A proline set in a helix, with a tyrosine beside it and another close by, marks the site this antibody Fv addresses on a nucleotidyltransferase domain-containing protein from Thalassospira. Every structure and outcome here is computed rather than measured, with the effect of each change inferred from a predicted complex.

Target sequence: MDEEFDLELSSEEIENFDWSNVDWDIPLRGIPSEIQTDSIRAWAESEINIKAVYIYGSRLFQTHREQSDLDIAVMLDVAHEYAYPDFLLSRKAWSAQLNKLTKHKVHLQLAHPAASPEVWSYLLRGAGLAYQK

Starting Fv: VH: EVQLQQSGPELVKPGASVKMSCKASGYTSTDYLIHWNKQSHGKSLEWIGYILFSTGPTGYNHKFKGKATLTVDKSSSTAYMDVRTLTSEDSAVYYCGRTYDNAIYYWGQGTTLTVSS VL: DVLMTQTPLSLPVSLGDQASISCRSSQTLLHRNGNNYVEWYLQKPGQSPKLLIYKASNRASGVPDRFSGSGSGTDFTLKISRVEAEDLGVYYCFQFVHFPGTFGGGTKLEIK

This is the structural model for those sequences.
Amino acid sequence: MDEEFDLELSSEEIENFDWSNVDWDIPLRGIPSEIQTDSIRAWAESEINIKAVYIYGSRLFQTHREQSDLDIAVMLDVAHEYAYPDFLLSRKAWSAQLNKLTKHKVHLQLAHPAASPEVWSYLLRGAGLAYQK
Amino acid sequence: EVQLQQSGPELVKPGASVKMSCKASGYTSTDYLIHWNKQSHGKSLEWIGYILFSTGPTGYNHKFKGKATLTVDKSSSTAYMDVRTLTSEDSAVYYCGRTYDNAIYYWGQGTTLTVSS
Amino acid sequence: DVLMTQTPLSLPVSLGDQASISCRSSQTLLHRNGNNYVEWYLQKPGQSPKLLIYKASNRASGVPDRFSGSGSGTDFTLKISRVEAEDLGVYYCFQFVHFPGTFGGGTKLEIK
């Protein structure tokens, strides 16, 4: 259990966040063919402010169980302090769309090093790039 | 049903700090925002900022940067606001509010802060 | 910051009248997802605000159908078809589709 990686950040910590020290080099790996990335890409292109879409977690690494969620993280092209609130405006609708497109139960998260640091740490362990603007 | 119970009224001297609380019941999801709002006597509501209850990201109205600090304690389902370096302009009723479907559906009863010498 | 201009500032009515309250924003509140994110709150004397309308036109749970919201982009309206005594108080519009969140200045609905 990664309790040390479940860090909560205040607004002051985000405002003072050292952006020069962020590891933006997400290790990329191939996406299993069972995951329909063409549909994800087309969906992401129709959404103006999606910058990238990552697949991660057990289905990427093929360590999943039959009923495991499909873990997807979206990176948004919006101001840092609004990234998570803006994501929440669309999260429910996007999850429903992605469930239909991928035929999995999608666990949709925000890819942001400050606003979602736990998710970011998982992406740094390896991710599949399904879309990049 | 979701309810927000705020801490009781505060009477404090200028220059002090105060930490007020907002306890949520019905806590089964952690993907909601807690908004904090200020209302000076006889005036409109003023948005202070938000905190994402699950992981603690915050965003502040620039008018309150350095004045207010928002935190959460997930184990007690409680959000906190610390207001520092108090002046008479900080005298107000402070509301916490929890979002549902992105609107502030649930409001606390308010905490009255009086800053007086 | 997005300016939310409410008119009128005070709206005296008789019970049973129709009331109409305007909120205009300095920037569009239409989100790219197709929804207009404007909320209307009623604050009765001595009480916390209560959500009436969200996403410009959706009534919150338990809000009577005499309340309706409309508008798009920068121009939004709250209507009360038949004002009742329990409707008296101050009405606020609010947006959080732009950062920071901003309230209108309020409209006091009061008896003539």

Numbering runs sequentially along each chain. Antibody residues are labelled VH or VL, and residues without a chain label belong to the target.

In the starting model, VH Leu33, VH Tyr50 and VL Phe96 gather around that proline, Pro85. CDR-L3 lies against Tyr82, VH Leu52 meets Tyr84, and CDR-H3 and CDR-L1 cover Leu89. Salt bridges include VH Asp31 to Arg91 and VL Arg32 to Asp86.

The VH p.Asp101Gly + VL p.Phe99Leu variant is one to drop: it is predicted to bind worse than the starting design. VH Asp101 in CDR-H3 has no stable contact with the target, while VL Phe99 in CDR-L3 rests against Glu81 and Tyr82. The variant cannot be placed with confidence. Leucine may cover less of this surface than a ring, or glycine may loosen CDR-H3, but the effects cannot be separated.

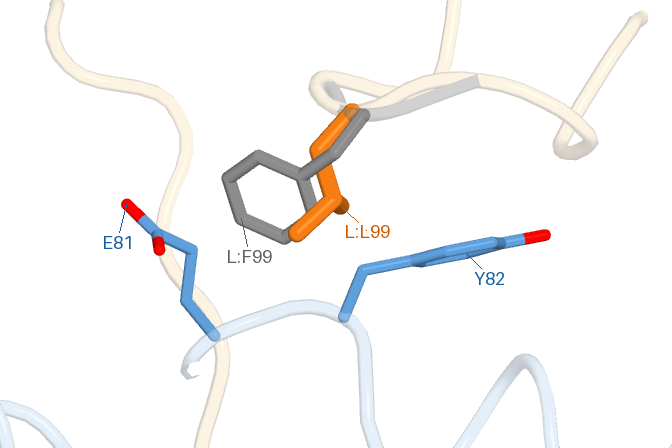
VL p.Phe99Leu near Glu81 and Tyr82, overlaid on the earlier pose, with the old side chain gray, the new one orange and target residues blue. Only one of the repeated predictions is pictured each time, with dashes for its possible hydrogen bonds; the text counts only contacts that most of the models share.

If VL p.Val97Leu is made, binding is likely to be poorer, so the starting design stays. This CDR-L3 valine hydrogen bonds to Tyr82 through its backbone, and with leucine no reliable pose emerges. Leucine has the same backbone groups, so the contact alone does not explain the loss. Valine's compact, branched shape may help hold the loop in position.

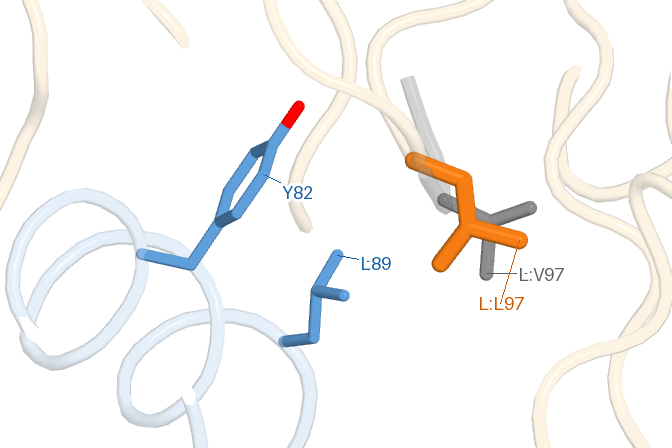
VL p.Val97Leu with target Tyr82 and Leu89.

The predicted interface for VH p.Leu52Trp is likely worse than that of the best design so far, and the change is discarded. The CDR-H2 leucine lies against Tyr84, whereas the tryptophan variant has no well-defined placement. An indole can pair well with tyrosine, but it needs room that this spot may lack.

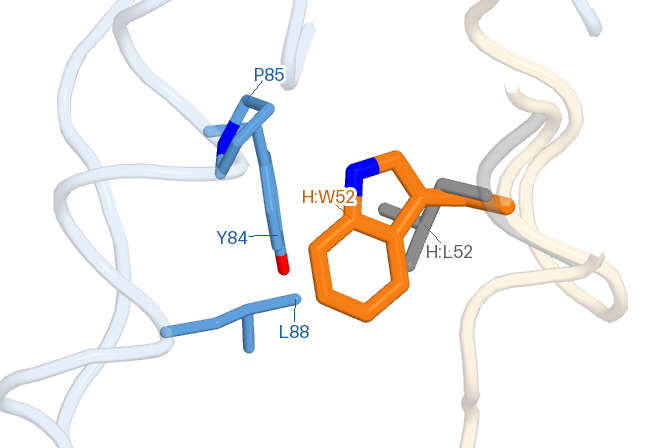
VH p.Leu52Trp overlaid on the earlier pose, beside Tyr84, Pro85 and Leu88.

Next to the best design so far, the VH p.Gly56Leu variant is predicted to bind better, and it is carried forward. The CDR-H2 glycine only grazes Glu8 and Leu9, and the leucine finds no lasting partner. The contacts do not explain the gain, though an indirect effect on loop shape is possible.

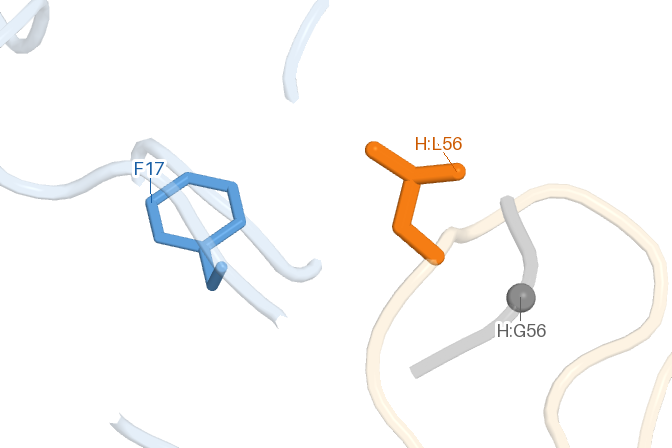
VH p.Gly56Leu with target Phe17, the old binder overlaid on the new pose.

With VH p.Leu33Ala, the Fv is likely a far poorer binder than the best design so far, so the leucine stays. It reaches from CDR-H1 to Pro85, and shortening it leaves the pose uncertain. Proline's ring offers a nonpolar surface, and alanine's methyl group is probably too short to cover it.

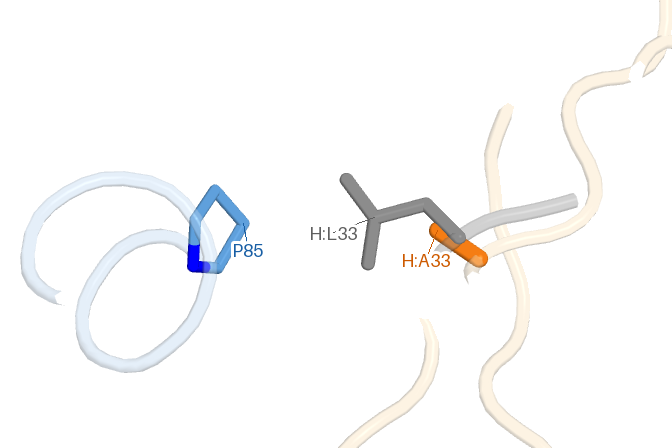
VH p.Leu33Ala overlaid on the earlier pose, facing Pro85.

The VH p.Tyr50Met variant is set aside, with much worse predicted binding. This CDR-H2 tyrosine both leans on Pro85 and hydrogen bonds to the backbone of Glu81. With methionine, the model finds no convincing arrangement. Methionine is hydrophobic but has neither a flat ring nor a hydroxyl, and either absence could matter.

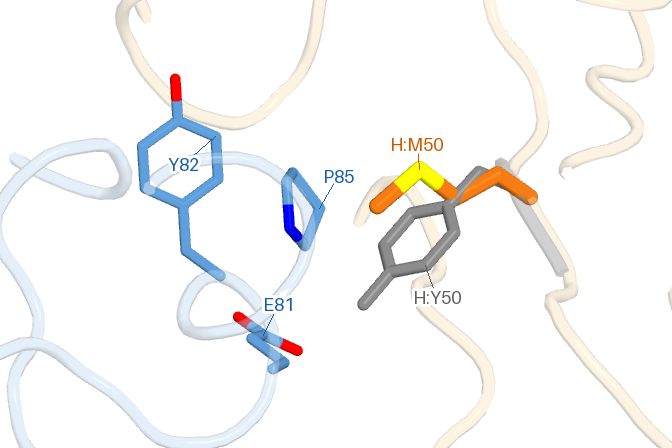
VH p.Tyr50Met overlaid on the earlier pose, near Glu81, Tyr82 and Pro85.

If VH p.Leu52Ile + p.Pro57Tyr is made, binding is expected to improve, and both changes join the best design so far. VH Ile52 keeps the leucine's contact with Tyr84. Further along CDR-H2, VH Pro57 rests only on Ala114, while its tyrosine replacement covers Ala114 and Ala115 and hydrogen bonds to the backbone of His80. The pose shifts, and VL Asn33 gains a hydrogen bond to Ser90.

Small alanines leave room for a ring to lie against the target's loop, which may suit tyrosine. This variant alone cannot divide the credit between the two changes.

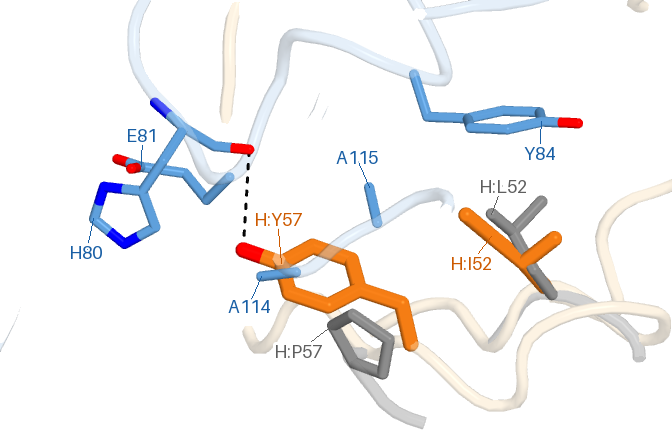
VH p.Leu52Ile + p.Pro57Tyr with His80, Glu81, Tyr84, Ala114 and Ala115, the old binder overlaid on the new pose.

For VL p.Arg32Ser, the predicted interface is likely better than that of the best design so far, and the serine is kept. The CDR-L1 arginine lies against Asn49 and forms a salt bridge with Asp86. Serine gives up both and touches Ile48 as the pose moves again. A salt bridge need not be a net benefit, because it costs the charges some of their water and restrains a flexible side chain. The smaller residue may also let the Fv settle more comfortably.

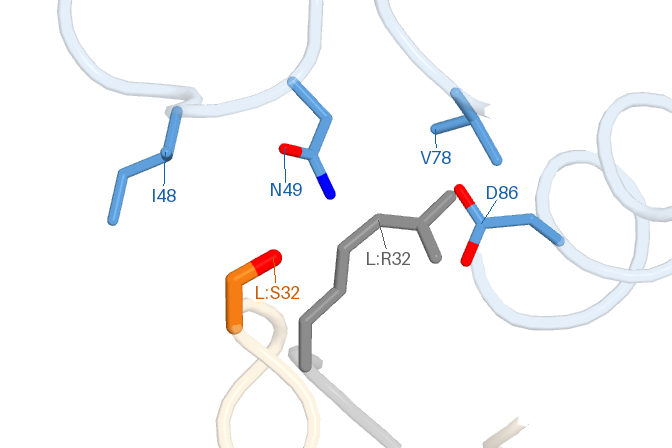
VL p.Arg32Ser with target Ile48, Asn49 and Asp86.

Compared with the best design so far, the VH p.Tyr57Ile variant is predicted to bind far worse, and it is not kept. The tyrosine now lies against His80, Ala114 and Ala115 and retains its hydrogen bond to the His80 backbone. Isoleucine keeps only the Ala115 contact. The pose shifts, separating VH Leu33 from Leu88 and VH Ile52 from Ala115. Hydrophobic bulk alone appears unable to replace the tyrosine's reach and polar tip.

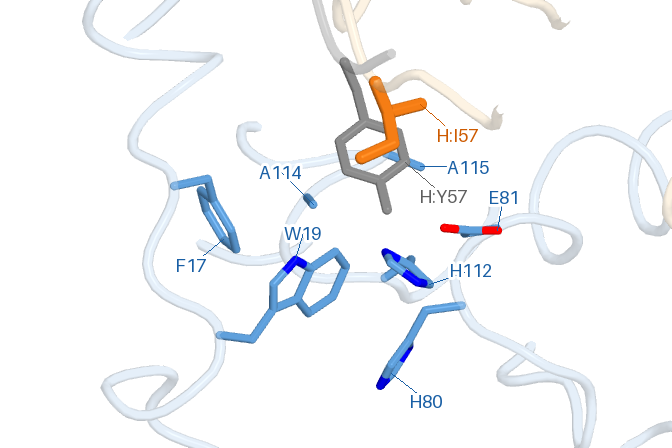
VH p.Tyr57Ile with target His80, Glu81, Ala114 and Ala115.

Restoring the original residue with VH p.Tyr57Pro likely gives a poorer binder than the best design so far, so tyrosine remains. In an altered pose, proline touches Ile14 and Ala115 but loses His80 and Ala114, and VH Ile52 again parts from Ala115. Because VH Ile52 is present on both sides of this comparison, the tyrosine evidently makes its own contribution. Both replacements lose the His80 hydrogen bond, which suggests that it matters.

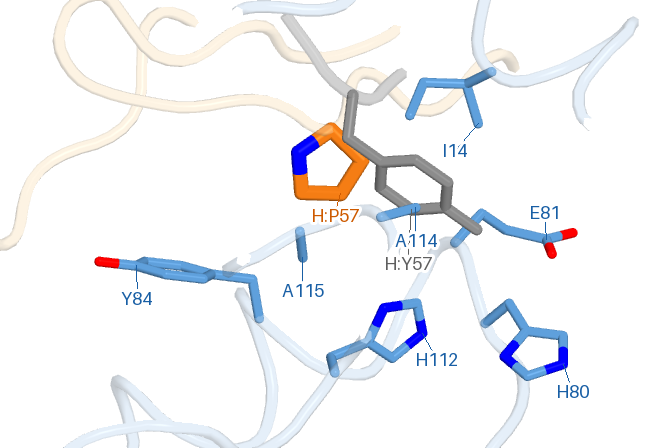
VH p.Tyr57Pro with target Ile14, His80, Ala114 and Ala115.

The VH p.Leu56Met + VL p.Ser32Arg variant brings no clear gain or loss in predicted binding, and neither change is adopted. VH Met56, like the leucine, has no persistent target contact. VL Arg32 trades the serine's contact with Ile48 for its former contact with Asn49 and salt bridge to Asp86. Methionine might be offsetting a cost from arginine, but this pair cannot show that. Recovering the salt bridge yields no evident advantage here.

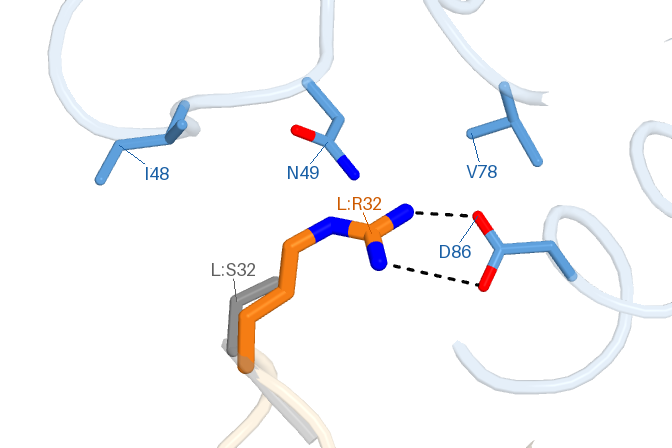
VL p.Ser32Arg with target Ile48, Asn49 and Asp86.

If VH p.Leu56Gly is made, binding is likely to be better, and this becomes the best design so far. Neither residue holds a steady contact, so the contacts again offer no explanation. Leucine was favored over glycine earlier, but two nearby CDR-H2 residues and the pose have changed since. The preference may depend on that context, or it may reflect variability in the prediction.

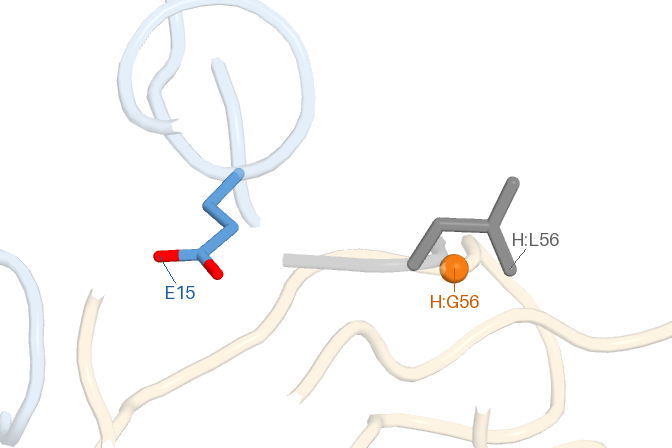
VH p.Leu56Gly with target Glu15.

The modelled interface for VL p.Phe96Arg is likely far worse than that of the best design so far, and the phenylalanine stays. In CDR-L3, it packs against Tyr82 and Pro85 while its backbone hydrogen bonds to Tyr82. Arginine loses all this and merely brushes Leu89. The damage reaches the other chain: VH Thr55 loses its packing and hydrogen bond with Ala115, and VH Asn102 loses its hydrogen bond to the Leu88 backbone. A flexible, charged side chain seems ill suited to this patch of rings.

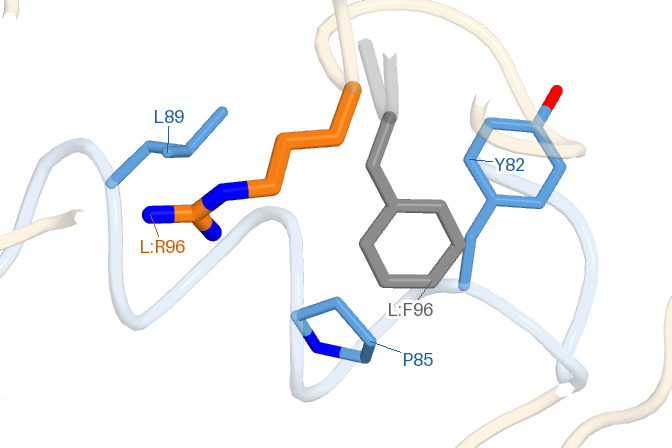
VL p.Phe96Arg with target Tyr82, Pro85 and Leu89.

Next to the best design so far, the VH p.Asp101Leu variant is predicted to bind about equally well, so it is not taken up. The CDR-H3 aspartate makes only glancing contact with Lys92. Leucine gains no stable partner, and neighboring VH Asn102 stops packing against Leu88. The charge here appears dispensable, while added hydrophobicity finds nothing to cover.

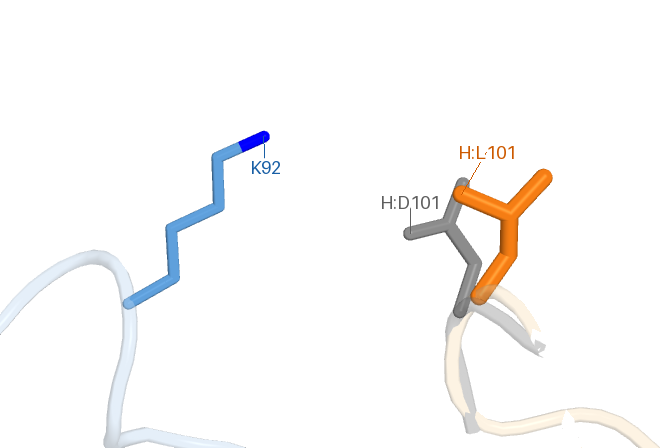
VH p.Asp101Leu with target Lys92.

The best design overall carries VH p.Leu52Ile + p.Pro57Tyr and VL p.Arg32Ser, with VH position 56 back at its original glycine. It is predicted to bind far better than the starting Fv, and its interface is modelled with confidence.

Final Fv: VH: EVQLQQSGPELVKPGASVKMSCKASGYTSTDYLIHWNKQSHGKSLEWIGYIIFSTGYTGYNHKFKGKATLTVDKSSSTAYMDVRTLTSEDSAVYYCGRTYDNAIYYWGQGTTLTVSS VL: DVLMTQTPLSLPVSLGDQASISCRSSQTLLHSNGNNYVEWYLQKPGQSPKLLIYKASNRASGVPDRFSGSGSGTDFTLKISRVEAEDLGVYYCFQFVHFPGTFGGGTKLEIK

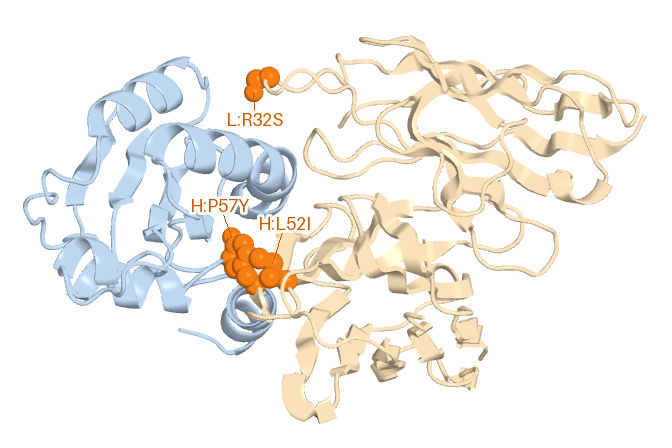
The whole final complex, with the target pale blue, the binder pale orange and side chains that differ from the start as orange spheres.

For this target, the predictions favor close nonpolar packing around Tyr82, Tyr84 and Pro85. That calls for aromatic rings at VH Tyr50 and VL Phe96, the full reach of VH Leu33, and a medium aliphatic side chain at VH position 52. VL Val97 and, less certainly, VL Phe99 are best retained against Tyr82. VH position 57 favors tyrosine, which spans Ala114 and Ala115 and reaches the backbone of His80.

Polar contacts surround this core in the final model, although their individual worth is untested. VH Thr55, VH Asn102 and VL Tyr37 hydrogen bond to the target's backbone, VL His31 to Asp86, and VL Asn33 to Ser90. VH Asp31 pairs with Arg91, and VH Lys65 with Glu81. At VL position 32, a small serine does at least as well as a salt-bridging arginine, while VH positions 56 and 101 show no consistent preference.

The predictions argue against shrinking the side chains that cover Pro85, crowding Tyr84 with tryptophan, putting arginine against Tyr82 and Pro85, or replacing either CDR-H2 tyrosine discussed here with a side chain that offers only nonpolar contact.